Interviewer: The target is an OmpH family outer membrane protein from Bacteroidota: MKKLSILFLSTFFLFSCNQGKTAFVDSLKLLKDYKETQDIQKKFEKKSDSLKAGFDALSQNFQKDVQDYQSKMAKMSDKVKQETEQNLVGRQQQIQQMQQVEGQRFQQESQASMDSLLSKVKKFVSQYGKDNGYDYIFGSNETQNILYGSEKNDITATILEALNKAYETKK

The starting minibinder is: MSAKERIREKLEELFSEYYPERKEEFMKAFDKMAEKGDLEDVLYKFMFYLMSVLPPNDKEKIRKAMELIQELIDELD

Predicted complex (target, then binder):
């Protein structure tokens, strides 16, 4: 009876010693190597290049018109000079305003695309955790929120492979 | 009606109201730019084209034209 009671207490103690299942992902590596991140970056590089080329062309055409005016102004009436200068000032102001508006729009679109991607990744990792019985999956970031994680708990490569497969299948 | 056809109709309405004497010129330029390529890229190129050819002395007309093109670009996203 004493030996049976001791065995029962030891068995109960082992069953009550449950550890939660945890993992972590290296968020910087995940985003760097995720194919959709790379495609979004290429998209906005192309948009940036198109905007730069358009504004460079506008600026060059404006500068040529300023130089043409300067070469001809000595032969112009005061009325024609005043009208031409008002037109050039107006074009300069329009180009500057357009640069501000399009630059702001570009930044907002880029941020919205990245926010949407991060939301997708977060939902994917959350579902993976539910499907695989994790209590927590931690994401590392630039704030050093994870000082140490063992290799066995690092699921970055597994999550990345699954993300890239899902992205390539939908493509 | 395709997105390209809808955009073309809105541009034609704008030019009919604000630039009737240049409407055919501007619509020809749009149609040529729209023969190939992504429609968003076409609208950016057309926006820069208009900035290069529109006189700046009617700021309200230019503002309306640029606002419409920006709205059309936003609708594609």
């Amino acid at each position: 009876m004493k030996k049976l009671s001791i065995l029962f207490l030891s068995t109960f103690f082992l069953f009550s010693c449950n550890q939660g299942k945890t993992a972590f992902v290296d968020s910087l590596k995940l985003l760097k190597d995720y194919k959709e991140t790379q495609d979004i970056q290429k998209k906005f590089e192309k948009k940036s290049d198109s905007l730069k080329a358009g504004f460079d062309a506008l600026s060059q055409n404006f500068q040529k018109d300023v130089q043409d005016y300067q070469s001809k102004m000595a032969k112009m009436s005061d009325k024609v000079k005043q009208e031409t200068e008002q037109n050039l000032v107006g074009r300069q102001q329009q180009i500057q305003q357009m640069q501000q508006v399009e630059g702001q729009r570009f930044q907002q679109e880029s941020q919205a695309s990245m926010d949407s991607l991060l939301s997708k990744v977060k939902k994917f990792v959350s579902q993976y955790g539910k499907d695989n019985g994790y209590d927590y999956i931690f994401g590392s970031n630039e704030t050093q929120n994870i000082l140490y994680g063992s290799e066995k708990n690092d699921i970055t490569a597994t999550i990345l492979e699954a993300l890239n497969k899902a992205y390539e299948t939908k493509k | 009606m395709s997105a390209k056809e809808r955009i073309r109709e809105k541009l034609e309405e704008l030019f009919s109201e604000y630039y009737p004497e240049r409407k055919e010129e501007f619509m020809k330029a749009f149609d040529k730019m729209a023969e190939k390529g992504d429609l968003e890229d076409v609208l950016y190129k057309f926006m820069f084209y208009l900035m290069s050819v529109l006189p700046p002395n009617d700021k309200e007309k230019i503002r309306k034209a640029m606002e419409l093109i920006q709205e059309l670009i936003d609708e594609l996203d």

Designer: Every structure and outcome here is a computed prediction, not a laboratory measurement.

Interviewer: What is the first step, P56→A/N57→L/K59→R in the binder, likely to do to binding?

Designer: Likely diminish it. Positions 56 and 57 sit in a loop, and 59 is in helix 4. Neither the start nor this variant can be placed reliably on the target, so contacts can't explain the drop. The start remains the template, the best design so far, on which the next step builds.

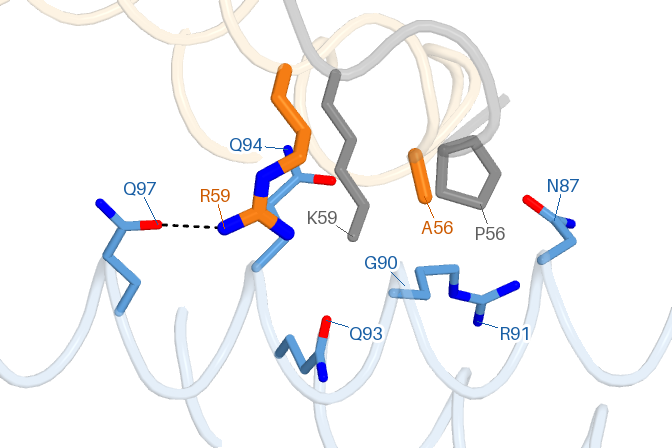
P56→A and K59→R near target N87, G90, R91, Q93, Q94 and Q97, with old side chains gray, new ones orange and target residues blue. Dashes in these pictures mark polar contacts in a single prediction; only those that persist from model to model count as bonds in the text.

Interviewer: Is M47→D/S52→N/P56→D likely to gain or lose affinity?

Designer: Likely to lose it. These substitutions add acids to helix 3 and the following loop, plus an amide at 52. The placement is still uncertain, and I can't single out a cause.

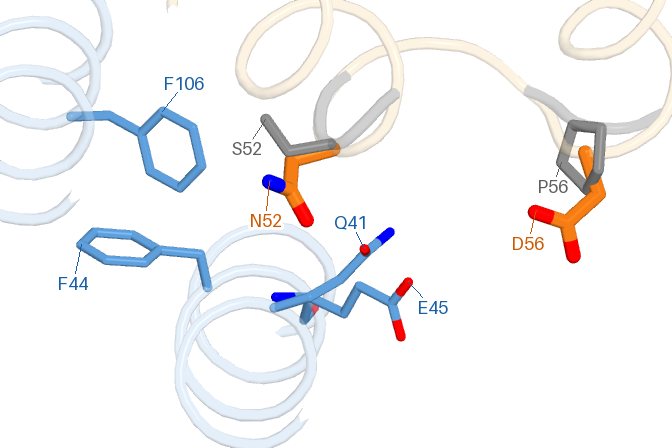
S52→N and P56→D near target Q41, F44, E45 and F106, with the old binder laid onto the new pose.

Interviewer: What is the expected effect of K59→E alone?

Designer: Weaker predicted binding. It reverses a charge in helix 4, but with no dependable pose before or after, there are no contacts to interpret.

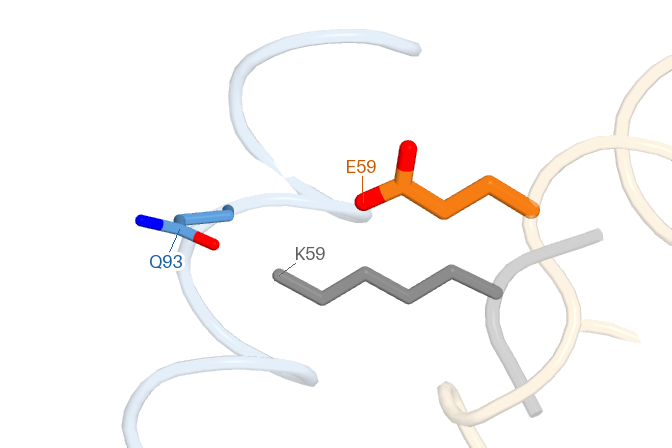
K59→E beside target Q93.

Interviewer: Should M51→L/K64→A/I73→R be avoided?

Designer: No, it boosts predicted binding, and a credible interface emerges. Binder L51, in helix 3, nestles against the target's hydrophobic L58 and M98. In helix 4, R73 forms a salt bridge with target E102, though it also lies near the positive R105, while A64 makes no lasting contact. Both the packing and the charge pair could help, but the substitutions come together, so none gets individual credit. This becomes the template.

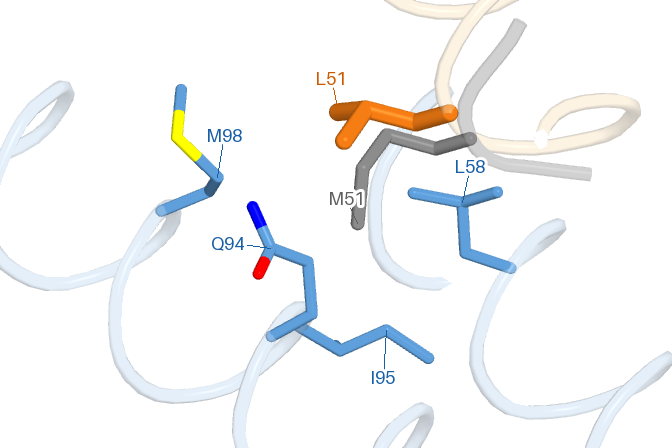
M51→L among target L58, Q94, I95 and M98.

Interviewer: What is F48→Y likely to do?

Designer: Likely diminish binding sharply. Binder F48, in helix 3, rests on target L51, G54, F55 and L58, a nonpolar patch where the glycine leaves room for a ring. Tyrosine adds only a hydroxyl, yet the pose becomes unreliable. I infer that the patch has little tolerance for a polar group.

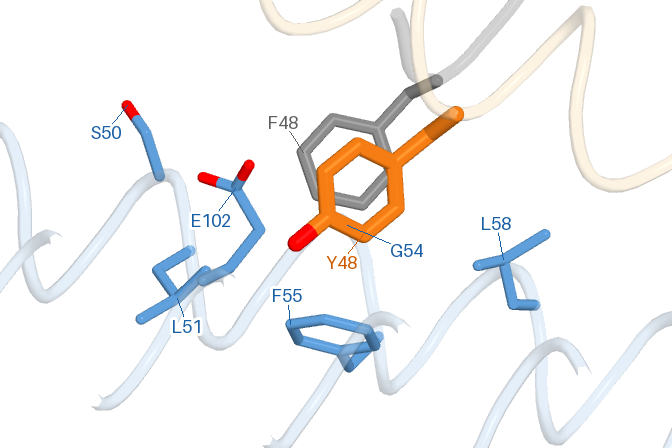
F48→Y near target S50, L51, G54, F55, L58 and E102.

Interviewer: Would F48→R/I62→M/Q70→Y gain or lose affinity?

Designer: It is likely to lose a great deal, with no trustworthy pose left. Besides F48, it replaces helix 4 residues I62, which leans on target Q94, and Q70, which hydrogen-bonds to target E102 and lies against R105. A charge on the nonpolar patch is a plausible problem, but any of these substitutions could contribute.

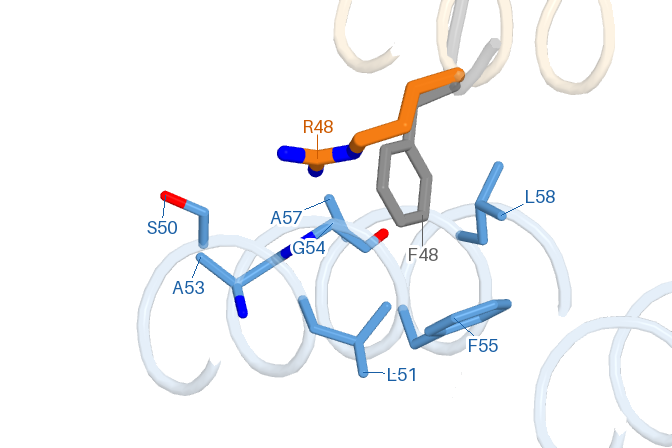
F48→R near target L51, G54, F55 and L58, with the variant laid onto the earlier pose.

Interviewer: Briefly, what do you expect from F48→E?

Designer: A large loss of predicted binding, and the binder no longer settles into a clear position. Glutamate trades the ring that covers target L51, G54, F55 and L58 for a carboxylate, which is probably costly to shield from water there.

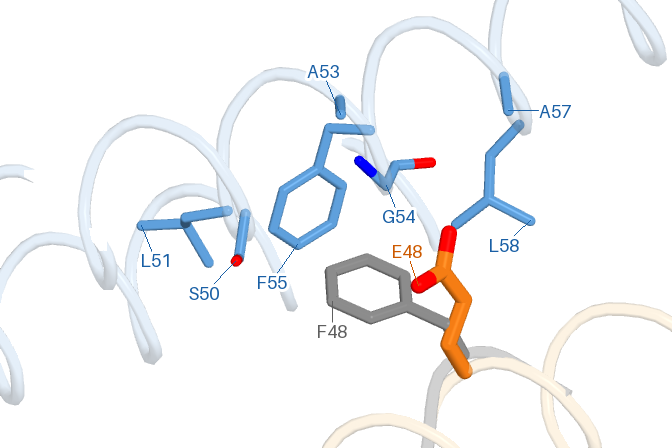
F48→E near target L51, G54, F55 and L58, with the variant laid onto the earlier pose.

Interviewer: Should M47→R be avoided?

Designer: Yes, predicted binding drops steeply. Binder M47, in helix 3, lies against target E102. Arginine might seem a natural partner for that acid, but the variant has no dependable pose. The contacts don't say why; perhaps this spot needs an uncharged side chain, with binder R73 already pairing with E102.

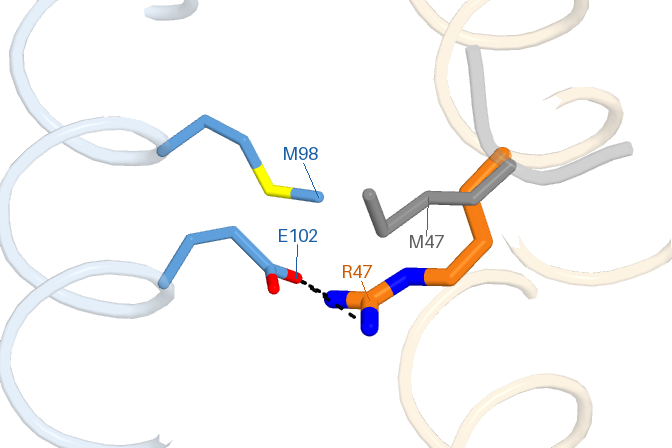
M47→R near target M98 and E102.

Interviewer: What is D74→N likely to do to binding?

Designer: Likely diminish it. Binder D74, in helix 4, forms a salt bridge with target R105 while sitting near the negative E109. Asparagine removes that like-charge pairing, but offers R105 only a hydrogen bond, and binder Q70 loses its hydrogen bond to target E102. The salt bridge seems worth the nearby repulsion.

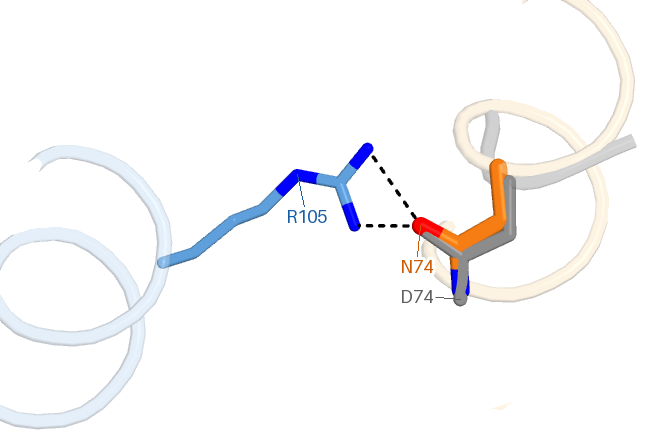
D74→N beside target R105.

Interviewer: Assess I62→E: is affinity likely to rise or fall?

Designer: Likely to fall a long way. Binder I62 rests against target Q94, and with glutamate the placement becomes uncertain. Although glutamine has a polar tip, this contact may depend on nonpolar bulk. Isoleucine could also be supporting the binder's own fold.

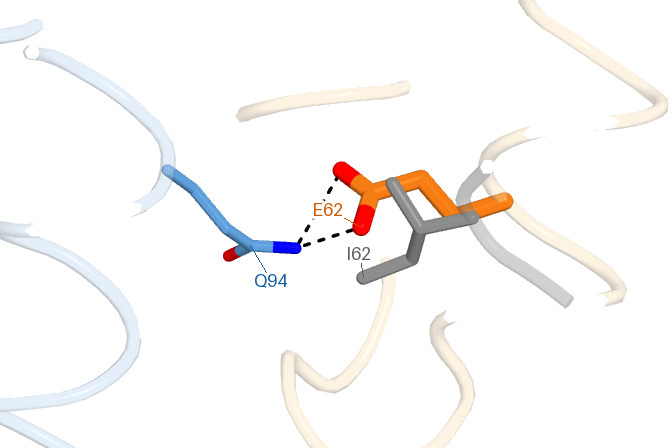
I62→E beside target Q94.

Interviewer: What is the expected effect of S52→D?

Designer: It is expected to enhance binding. Binder S52, in helix 3, only grazes target L58. Aspartate sits more fully against it and gains a hydrogen bond to target N61. The longer side chain appears to reach a polar partner at the edge of the hydrophobic patch. D52 joins the template.

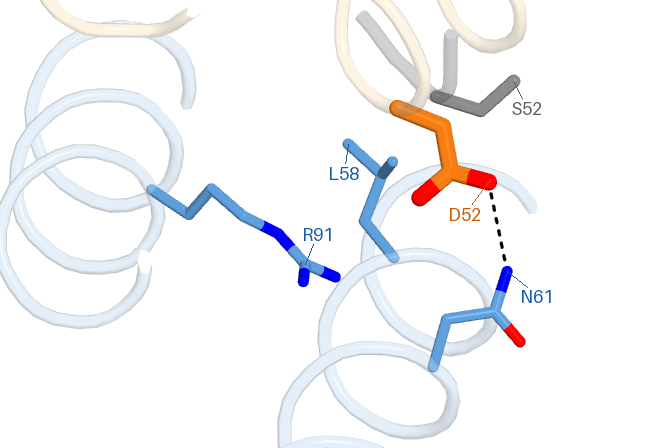
S52→D near target L58, N61 and R91.

Interviewer: Should D52→N be avoided?

Designer: Yes, predicted binding drops. Asparagine keeps the contact with target L58 but loses the hydrogen bond to N61. The side chains are nearly the same size, so the difference probably lies in the carboxylate being a better hydrogen-bond acceptor. D52 stays.

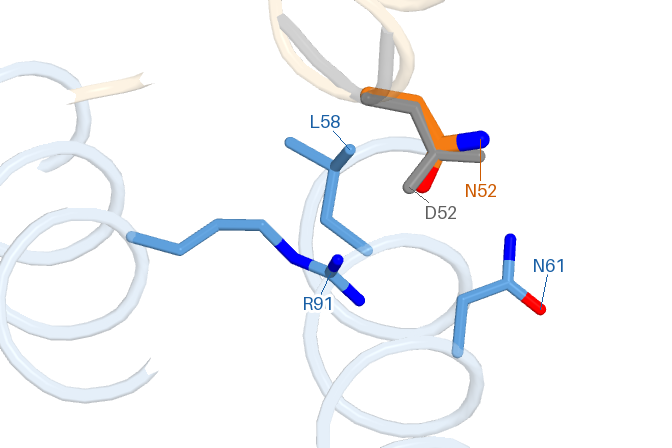
D52→N near target L58, N61 and R91.

Interviewer: With D52 in place, what is F48→E likely to do?

Designer: Likely diminish binding severely, as before. The ring's contacts with target L51, G54, F55 and L58 give way to an uncertain pose. The added hydrogen bond from binder D52 apparently can't compensate.

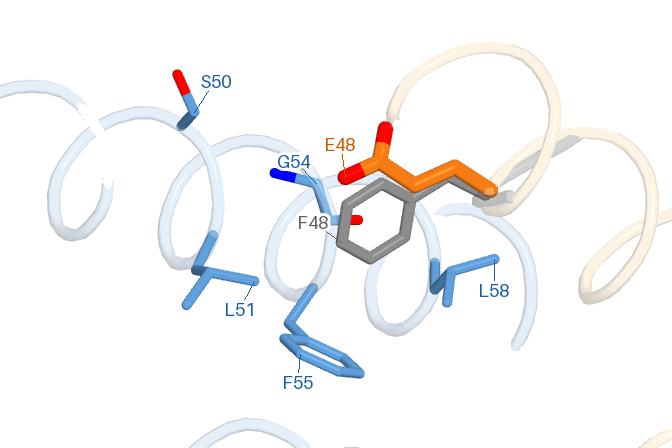
F48→E near target S50, L51, G54, F55 and L58, with the variant laid onto the earlier pose.

Interviewer: Is F48→G likely to gain or lose affinity?

Designer: Likely to lose heavily, again without a reliable placement. Glycine brings no charge, but leaves the target's patch uncovered and may loosen helix 3. Avoiding polar groups seems insufficient; the space also needs filling.

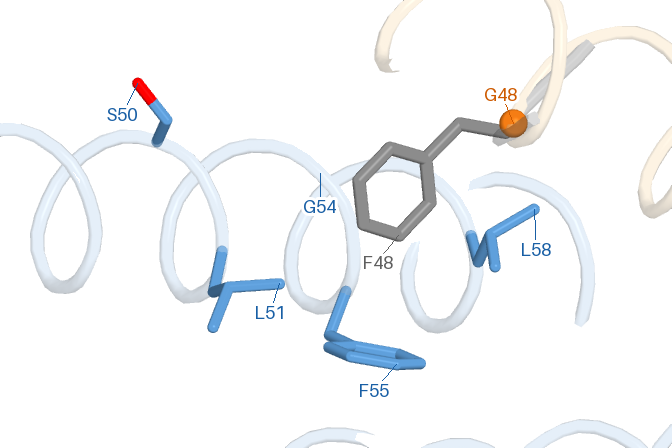
F48→G near target S50, L51, G54, F55 and L58, with the variant laid onto the earlier pose.

Interviewer: And the expected effect of F48→H?

Designer: Much weaker predicted binding, with no convincing pose. Histidine keeps a flat aromatic ring, but a smaller, polar one. Taken with the other replacements, this suggests the target's patch needs both the size and the nonpolar surface of phenylalanine.

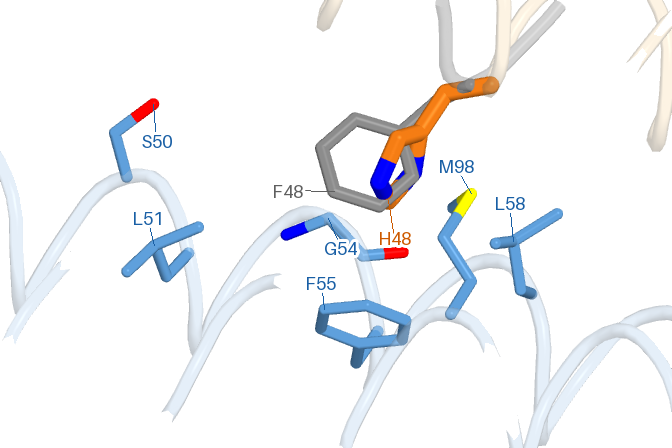
F48→H near target S50, L51, G54, F55, L58 and M98.

Interviewer: Should R73→H be avoided?

Designer: Yes, predicted binding falls sharply and the pose turns doubtful. Binder R73 forms a salt bridge with target E102. Histidine is shorter and mostly uncharged at neutral pH, so it probably lacks both the reach and the charge for that pairing.

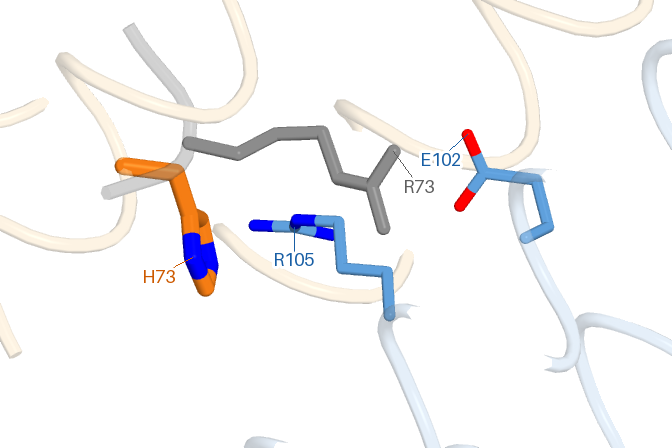
R73→H near target E102 and R105.

Interviewer: What is M66→Q likely to do to binding?

Designer: Likely diminish it. Binder M66, in helix 4, lies against target M98, whereas glutamine hydrogen-bonds to target Q94. Elsewhere, binder M47 picks up contact with M98, and binder Q70 stops resting on target R105. The new contacts apparently don't repay the lost packing.

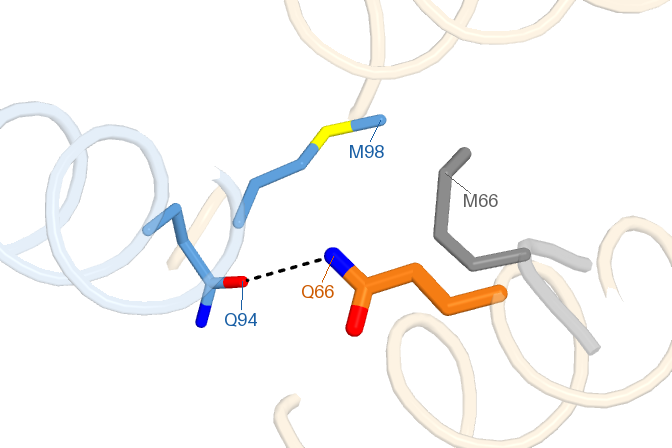
M66→Q near target Q94 and M98.

Interviewer: Would K59→R on its own gain or lose affinity?

Designer: It is likely to gain a great deal. Binder K59 only brushes target Q93, while arginine, with its longer reach and broad hydrogen-bonding tip, bonds to it. Elsewhere, binder D38 gains a salt bridge with target K46, binder Y44 settles against target K47, and binder Q70 gains a backbone hydrogen bond with target R105. The benefit may therefore reflect better seating of the whole binder. The same substitution was part of the unsuccessful first step, but with different companions and a different template. This time it is kept.

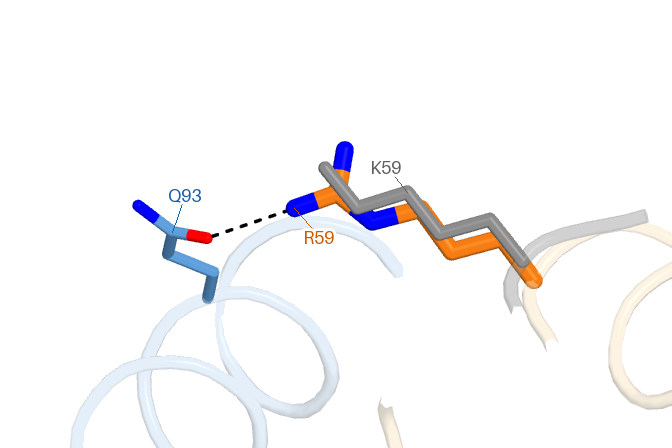
K59→R beside target Q93.

Interviewer: Which design comes out best overall?

Designer: The one carrying M51→L/S52→D/K59→R/K64→A/I73→R. Its predicted binding is far better than the start's, and its interface is modelled with confidence. Its sequence is: MSAKERIREKLEELFSEYYPERKEEFMKAFDKMAEKGDLEDVLYKFMFYLLDVLPPNDREKIRAAMELIQELRDELD

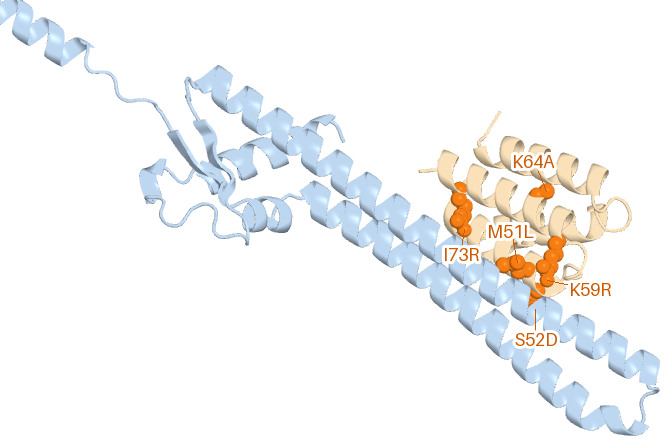
The whole final complex, with the target pale blue, the binder pale orange and side chains that differ from the start as orange spheres.

Interviewer: So what does this target want from a binder?

Designer: The predictions favor a hydrophobic center on the target's helices. Binder F48 covers target L51, G54, F55 and L58, and no replacement tried is tolerated. Binder L51 and M66 meet target M98, and uncharged M47 and nonpolar I62 also look worth keeping.

Around that center, they favor well-matched polar partners: binder aspartate 52 for target N61, arginine 59 for Q93, arginine 73 for E102 and aspartate 74 for R105, with binder Q70 bonding to both E102 and R105. Binder D38 pairs with target K46, and binder E40 and D77 with target K47, though no step tests those pairs directly.

They disfavor polar or undersized side chains at binder position 48, arginine at 47, glutamate at 62, glutamine at 66, histidine at 73, and asparagine in place of the aspartates at 52 and 74.